# Designing a minibinder against a SigE family sigma factor

The target was a SigE family RNA polymerase sigma factor from Actinomycetota.

Target sequence: MREFEEAFDGLYGVAYRVAYRLTGERAEAEDVAQEALARAYSRWRRVDGYAEAWVSKVSANLAVDVWRRANRPGVGTAPSSRDIGHDTADRVDLHEALRTLPRRQREVLVLRYLADLPEQDVARALGCSAGTVKQHASRGLHTLRGVVAERHAHV

Starting binder: MTREERRAIAAEIFEILIEALRIKNEEDGDGIKLTEEDWEMIRNGLYPIFMRIMEEEEEEEEQ

All structures and binding outcomes here were predicted computationally, and none was measured in an assay.

## 1. A20M and N25V

A20M and N25V, applied to the starting binder, yielded a looser predicted binder. Binder A20 had rested against target L98, while N25, also on helix 1, lay against target K57 and hydrogen-bonded to N61. The mutant could not be placed reliably. Methionine may have crowded the site, and valine's side chain cannot hydrogen-bond. The starting design remained the incumbent.

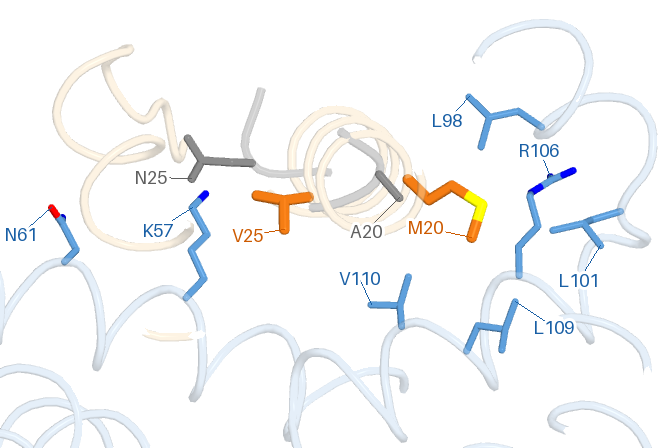
A20M and N25V, with old side chains gray, new ones orange and target residues, including K57, N61 and L98, blue. Each close-up shows one of several predicted models, with close polar atoms joined by dashes; the description keeps to bonds found in a majority of the models.

## 2. F50P and E57I

The predicted effect of F50P and E57I on affinity was probably detrimental, so neither was kept. Both helix 2 residues had touched target Y113, and E57 had formed a salt bridge with target R112. The mutant's placement was uncertain, but proline tends to break helices and isoleucine cannot pair with a charge.

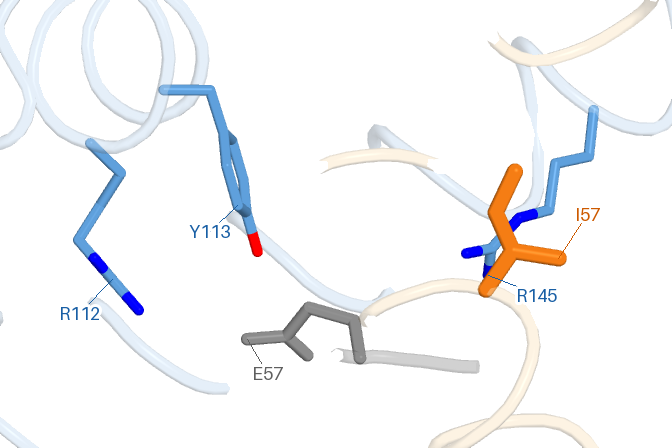
E57I laid onto the earlier pose, beside target R112, Y113 and R145.

## 3. K24V and I32W

Next came K24V and I32W, which hurt predicted binding and were dropped. Binder K24 had lacked a consistent partner, while loop residue I32 had leaned on target N61. No dependable complex emerged, so the contacts could not explain the loss.

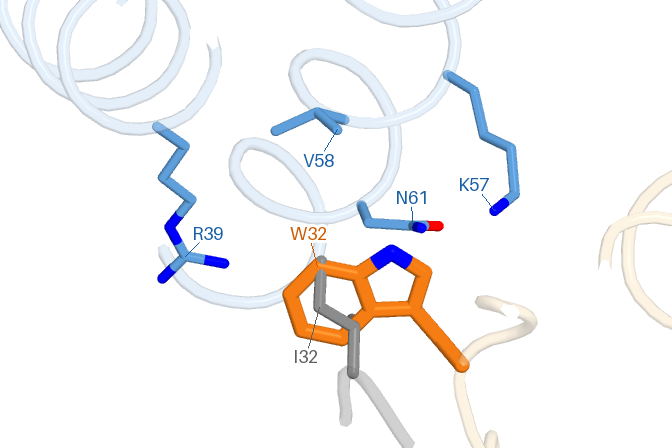
I32W near target R39, K57, V58 and N61.

## 4. E12R and R22D

Modelling suggested that E12R and R22D loosened binding relative to the incumbent, which stayed. Binder E12 had touched target V148 and hydrogen-bonded to H152, while binder R22 sat near the like-charged target R91. Aspartate might have relieved that repulsion, but the paired charge reversals gave no trustworthy pose in which to check.

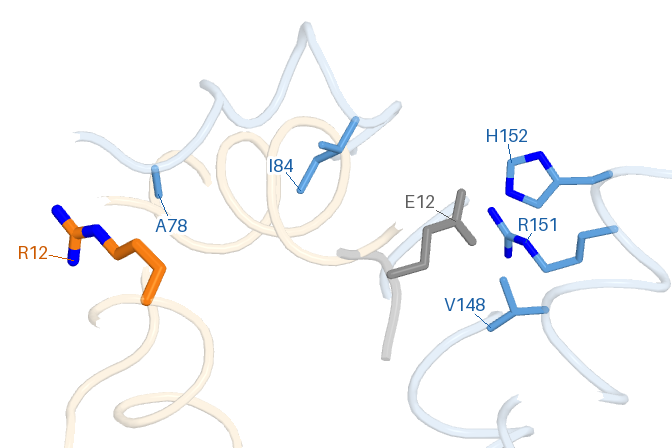
E12R laid onto the earlier pose, near target V148, R151 and H152.

## 5. K24F

Introducing K24F raised predicted binding greatly, and this mutant became the incumbent. Where lysine had found no lasting contact, the ring reached from helix 1 to target R103, R106, E107 and V110. It probably suited the greasy surface formed by the valine and the carbon stems of the charged residues. Binder I18 also gained contact with target L114.

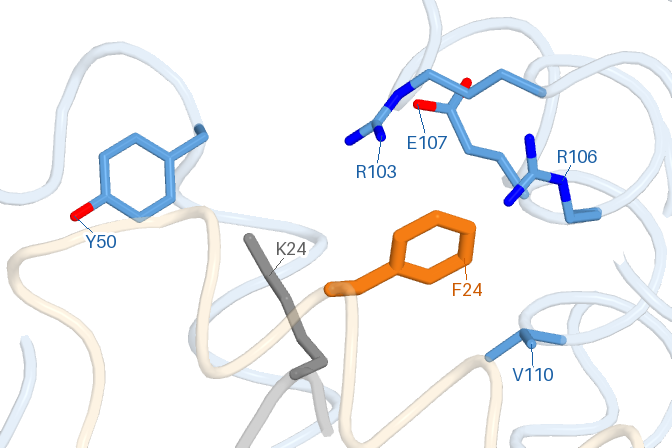
K24F among target R103, R106, E107 and V110.

## 6. Y47W

Predicted affinity for the Y47W mutant fell sharply, so tyrosine stayed. Neither ring consistently touched the target from this helix 2 position. Elsewhere, binder F24 lost target R103, and binder R52 gained a salt bridge with target D116. These indirect shifts did not readily explain so large a drop.

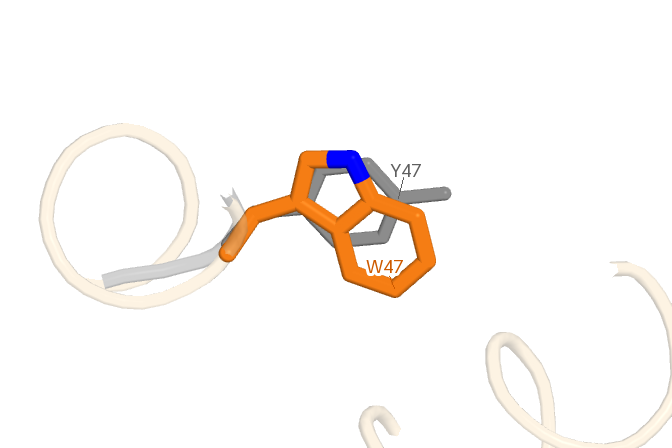
Y47W, with the old binder laid onto the new pose and no target residue close enough to draw.

## 7. F24Q and D30Q

Applied to the incumbent, F24Q and D30Q yielded a far looser predicted binder with no reliable placement, and both were discarded. Binder D30, in the loop, had held no stable contact, whereas F24 had covered target R103, R106, E107 and V110. Trading that ring for a polar amide was the likelier cause, though it was not tested alone.

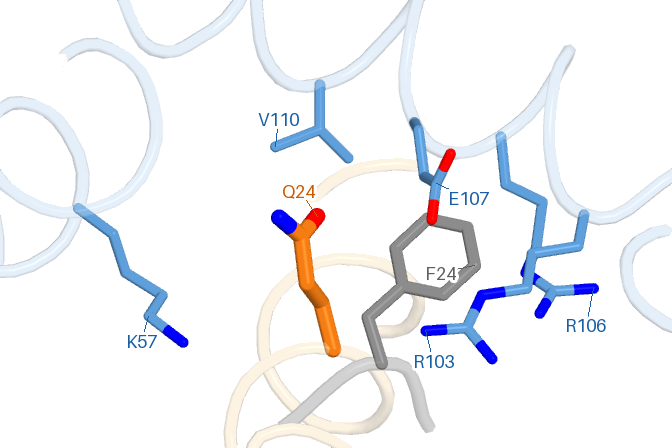
F24Q beside target R103, R106, E107 and V110.

## 8. M41F and I49N

The computed effect of M41F and I49N on affinity was beneficial, and both helix 2 changes joined the incumbent. Binder M41 had touched target V64, and phenylalanine extended that hydrophobic contact to L22 and W67. Binder N49 kept isoleucine's contact with target R21 and added a hydrogen bond to D116. Binder R52 also paired with target D116, while approaching the like-charged R21. Fuller packing, better polar pairing or both could have contributed.

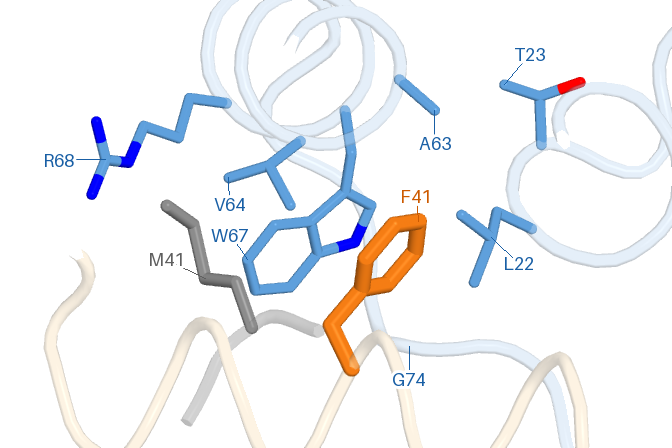
M41F near target L22, V64 and W67.

## 9. I32Y and G45Y

The next pair was I32Y and G45Y. It hurt predicted binding badly and was rejected. Binder I32 had grazed target N61, and its replacement only brushed target D65. Binder G45 had skimmed target R21, L22 and V75, whereas tyrosine pressed against L22. The pose shifted and binder N49 lost its packing against target R21, suggesting too little room for the added bulk.

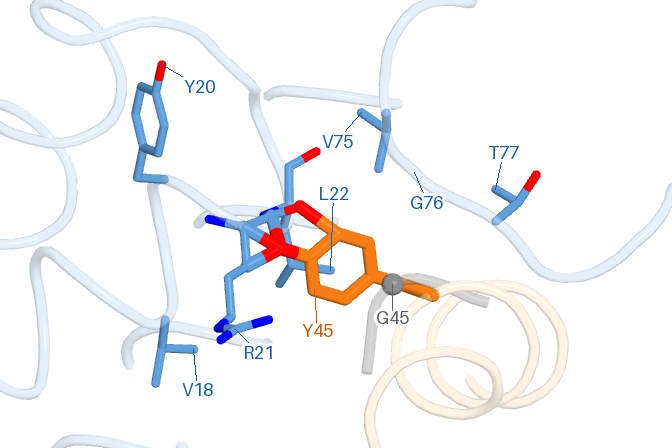
G45Y beside target R21, L22 and V75.

## 10. I42V and M54F

The modelled complex suggested that I42V and M54F loosened binding, leaving the incumbent in place. Shortening binder I42 reduced its packing against target L22 and V64 to a glancing touch, plausibly underfilling that hydrophobic patch. Binder residue 54 met target L141 with either side chain, while binder I9 lost target R145.

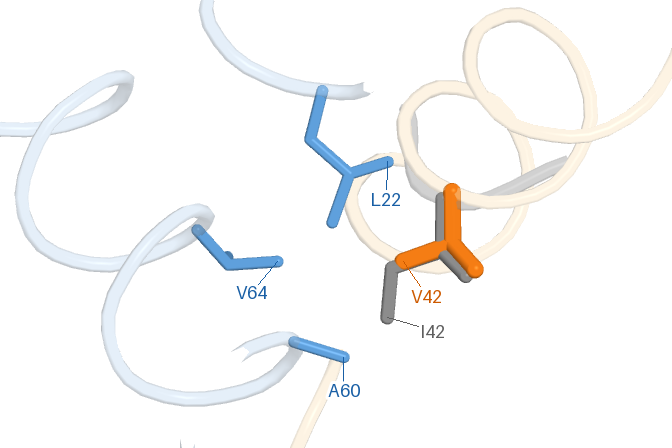
I42V near target L22, A60 and V64.

## 11. I9K and F24I

Introducing I9K and F24I lowered predicted binding steeply, and neither was retained. Binder I9 had lain against target R145 and V148, but lysine held neither, perhaps repelled by the arginine. Binder F24 rested on target A53 in this incumbent, and isoleucine touched both A53 and V110. Other helix 1 contacts formed, but binder I13 and I18 lost target L144 and L114, respectively.

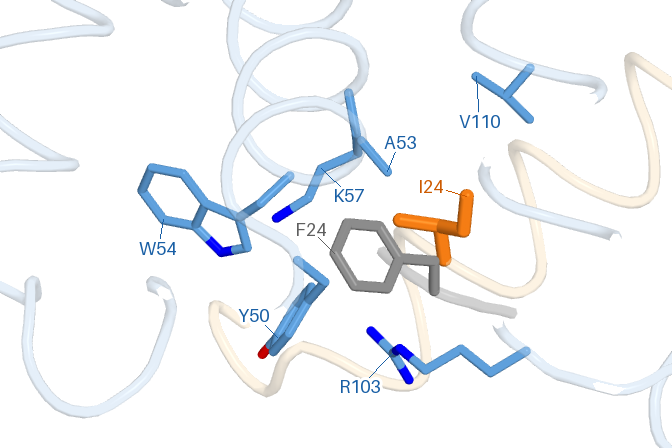
F24I near target A53, W54 and V110.

## 12. F24L and N49R

Predicted affinity for the mutant carrying F24L and N49R went far down, and the incumbent stood. Binder L24 touched target A53 as phenylalanine had. Binder R49 replaced asparagine's hydrogen bond to target D116 with a salt bridge, but put positive charge beside target R21, and binder R52 lost its own bridge to D116. Charge crowding or the missing ring may have been responsible.

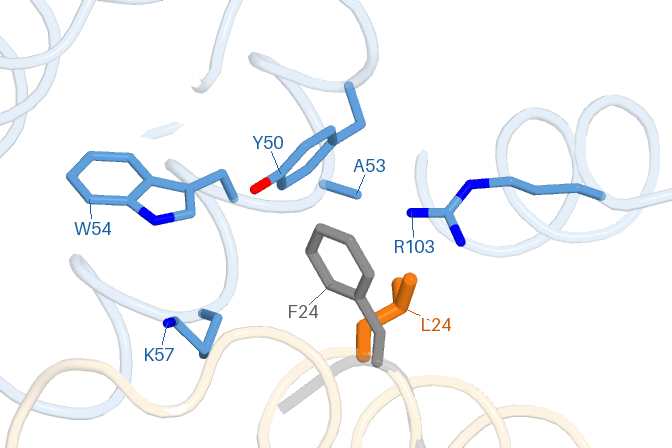
F24L near target A53, W54 and K57.

## 13. Y47K and M54F

Y47K and M54F together yielded a much looser predicted binder and were set aside. In this incumbent, binder Y47 lay against target A78 and P79, contacts that lysine lost. Binder F54 kept methionine's contact with target L141, but binder I9 and I13 both lost target R145. The I9 loss occurred in both M54F mutants, hinting that the rigid ring disturbed nearby packing.

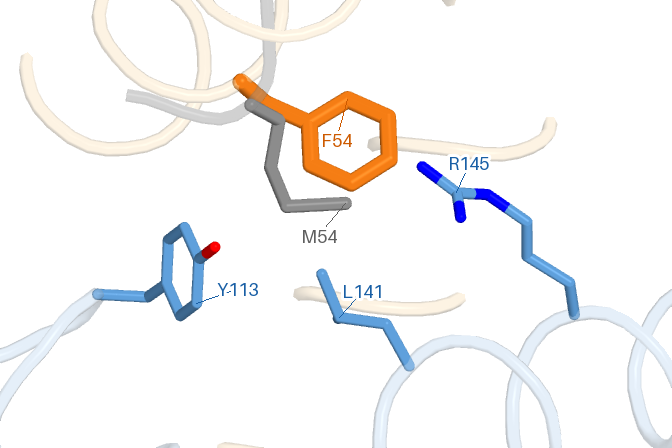
M54F beside target Y113, L141 and R145.

## 14. I16T and D38N

The expected effect of I16T and D38N on affinity was strongly detrimental, so the incumbent held. Binder I16 had nestled among target L94, A97, L98 and L144, and the smaller, more polar threonine lost A97. Binder N38 still touched target V64 but lacked aspartate's salt bridge to R68. Either loss could have mattered. Binder M54 also parted from target L141, and binder E61 from target R145.

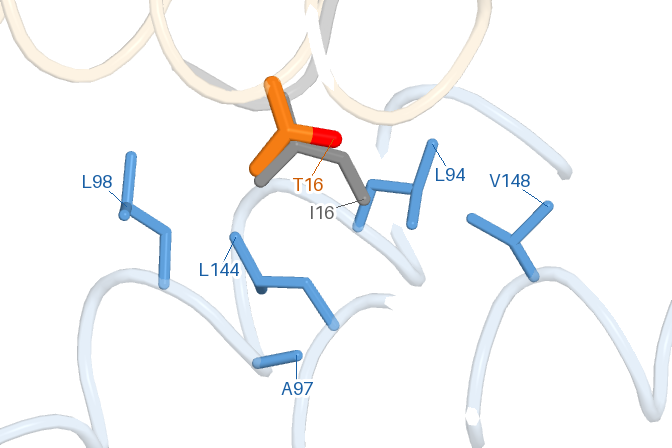
I16T among target L94, A97, L98 and L144.

## 15. G29P and L34Y

Then came G29P and L34Y, both in the binder's loop. They helped predicted binding and were carried forward. Leucine had only brushed target N61, whereas tyrosine hydrogen-bonded to it and settled against target V64. Binder residue 29 had no regular partner before or after, though proline may have stiffened the loop. The pair succeeded despite binder N25 losing target K57.

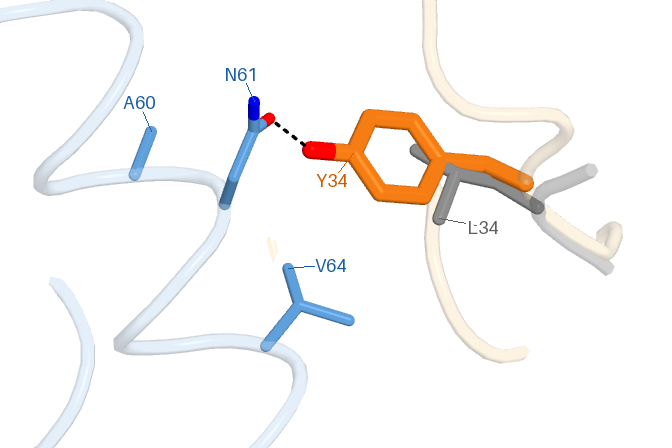
L34Y beside target A60, N61 and V64.

## 16. I13R and L17D

The modelled complex indicated that I13R and L17D loosened binding severely, and both were rejected. Binder I13 had contacted target L144 and R145, and binder L17 target L109 and L114. The mutant adopted a different pose, in which its arginine hydrogen-bonded to the backbone of target Y113 and paired with D116 near R21, while its aspartate retained only target L114. Burying charges in the original hydrophobic interface was probably too costly.

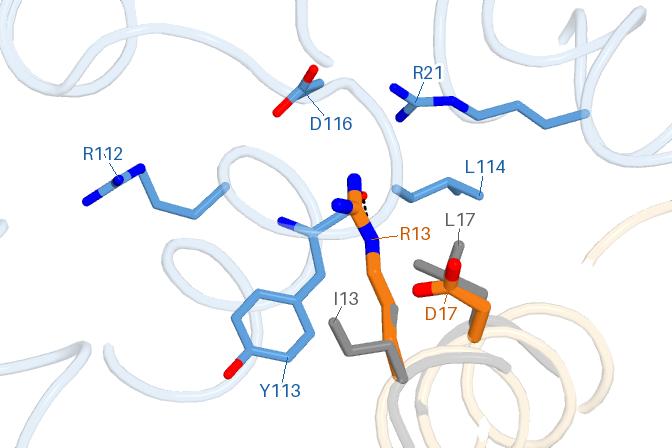
I13R and L17D near target R21, Y113, L114 and D116, with the old binder laid onto the new pose.

## 17. E27P and Y34R

Introducing E27P and Y34R lowered predicted binding greatly, and neither was adopted. Proline removed binder E27's salt bridge to target R103 and may have distorted the end of helix 1. Binder R34 kept tyrosine's contacts with target N61 and V64 and added a salt bridge to D65. Despite some gains elsewhere, binder F24, D28 and I32 lost target R103, K57 and N61, respectively.

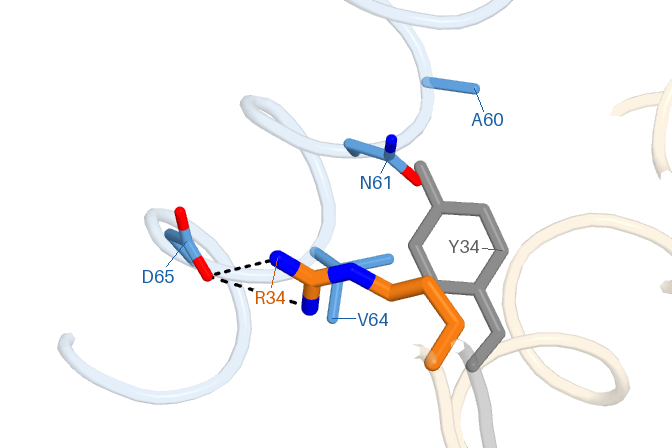
Y34R beside target N61, V64 and D65.

## The final design and what the predictions favored

The best design was mutant 15, carrying K24F, G29P, L34Y, M41F and I49N. It was predicted to bind far better than the start, with a confidently modelled interface.

Final binder: MTREERRAIAAEIFEILIEALRIFNEEDPDGIKYTEEDWEFIRNGLYPNFMRIMEEEEEEEEQ

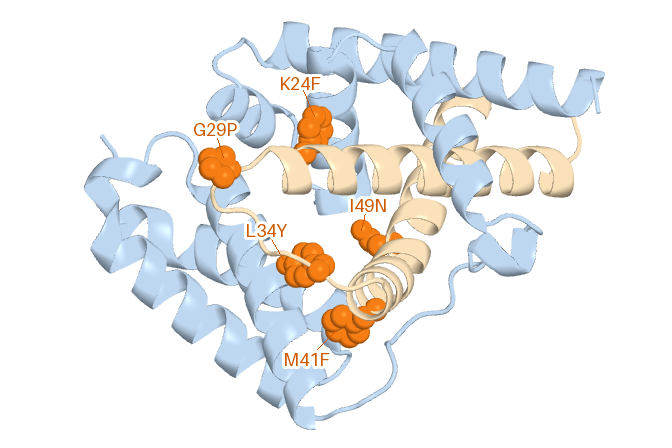
The final complex, with the target pale blue, the binder pale orange and side chains that differ from the start as orange spheres.

On binder helix 1, the predictions favored a hydrophobic face of I9, I13, I16, L17 and A20 against target L94, L98, L109, L114, L144 and V148. An aromatic F24, near target R106 and V110, gave the only gain traced to a single change. In the loop, they favored P29 together with Y34, which offered target N61 a hydrogen bond and V64 a ring.

On helix 2, they favored large hydrophobic F41 and I42 against target L22 and V64, and a neutral, polar N49 between target R21 and D116, with binder G45, Y47, F50 and M54 retained. Acidic binder residues E19, E27, D28, D38 and E61 complemented target R91, R103, K57, R68 and R145, respectively.

Most changes came in pairs, so individual blame remained tentative. Still, the predictions argued against putting charges in the binder's hydrophobic face, shrinking residues 16 or 42, removing the ring at 24, adding bulk at 45, 47 or 54, placing arginine at 49, or introducing proline into either helix.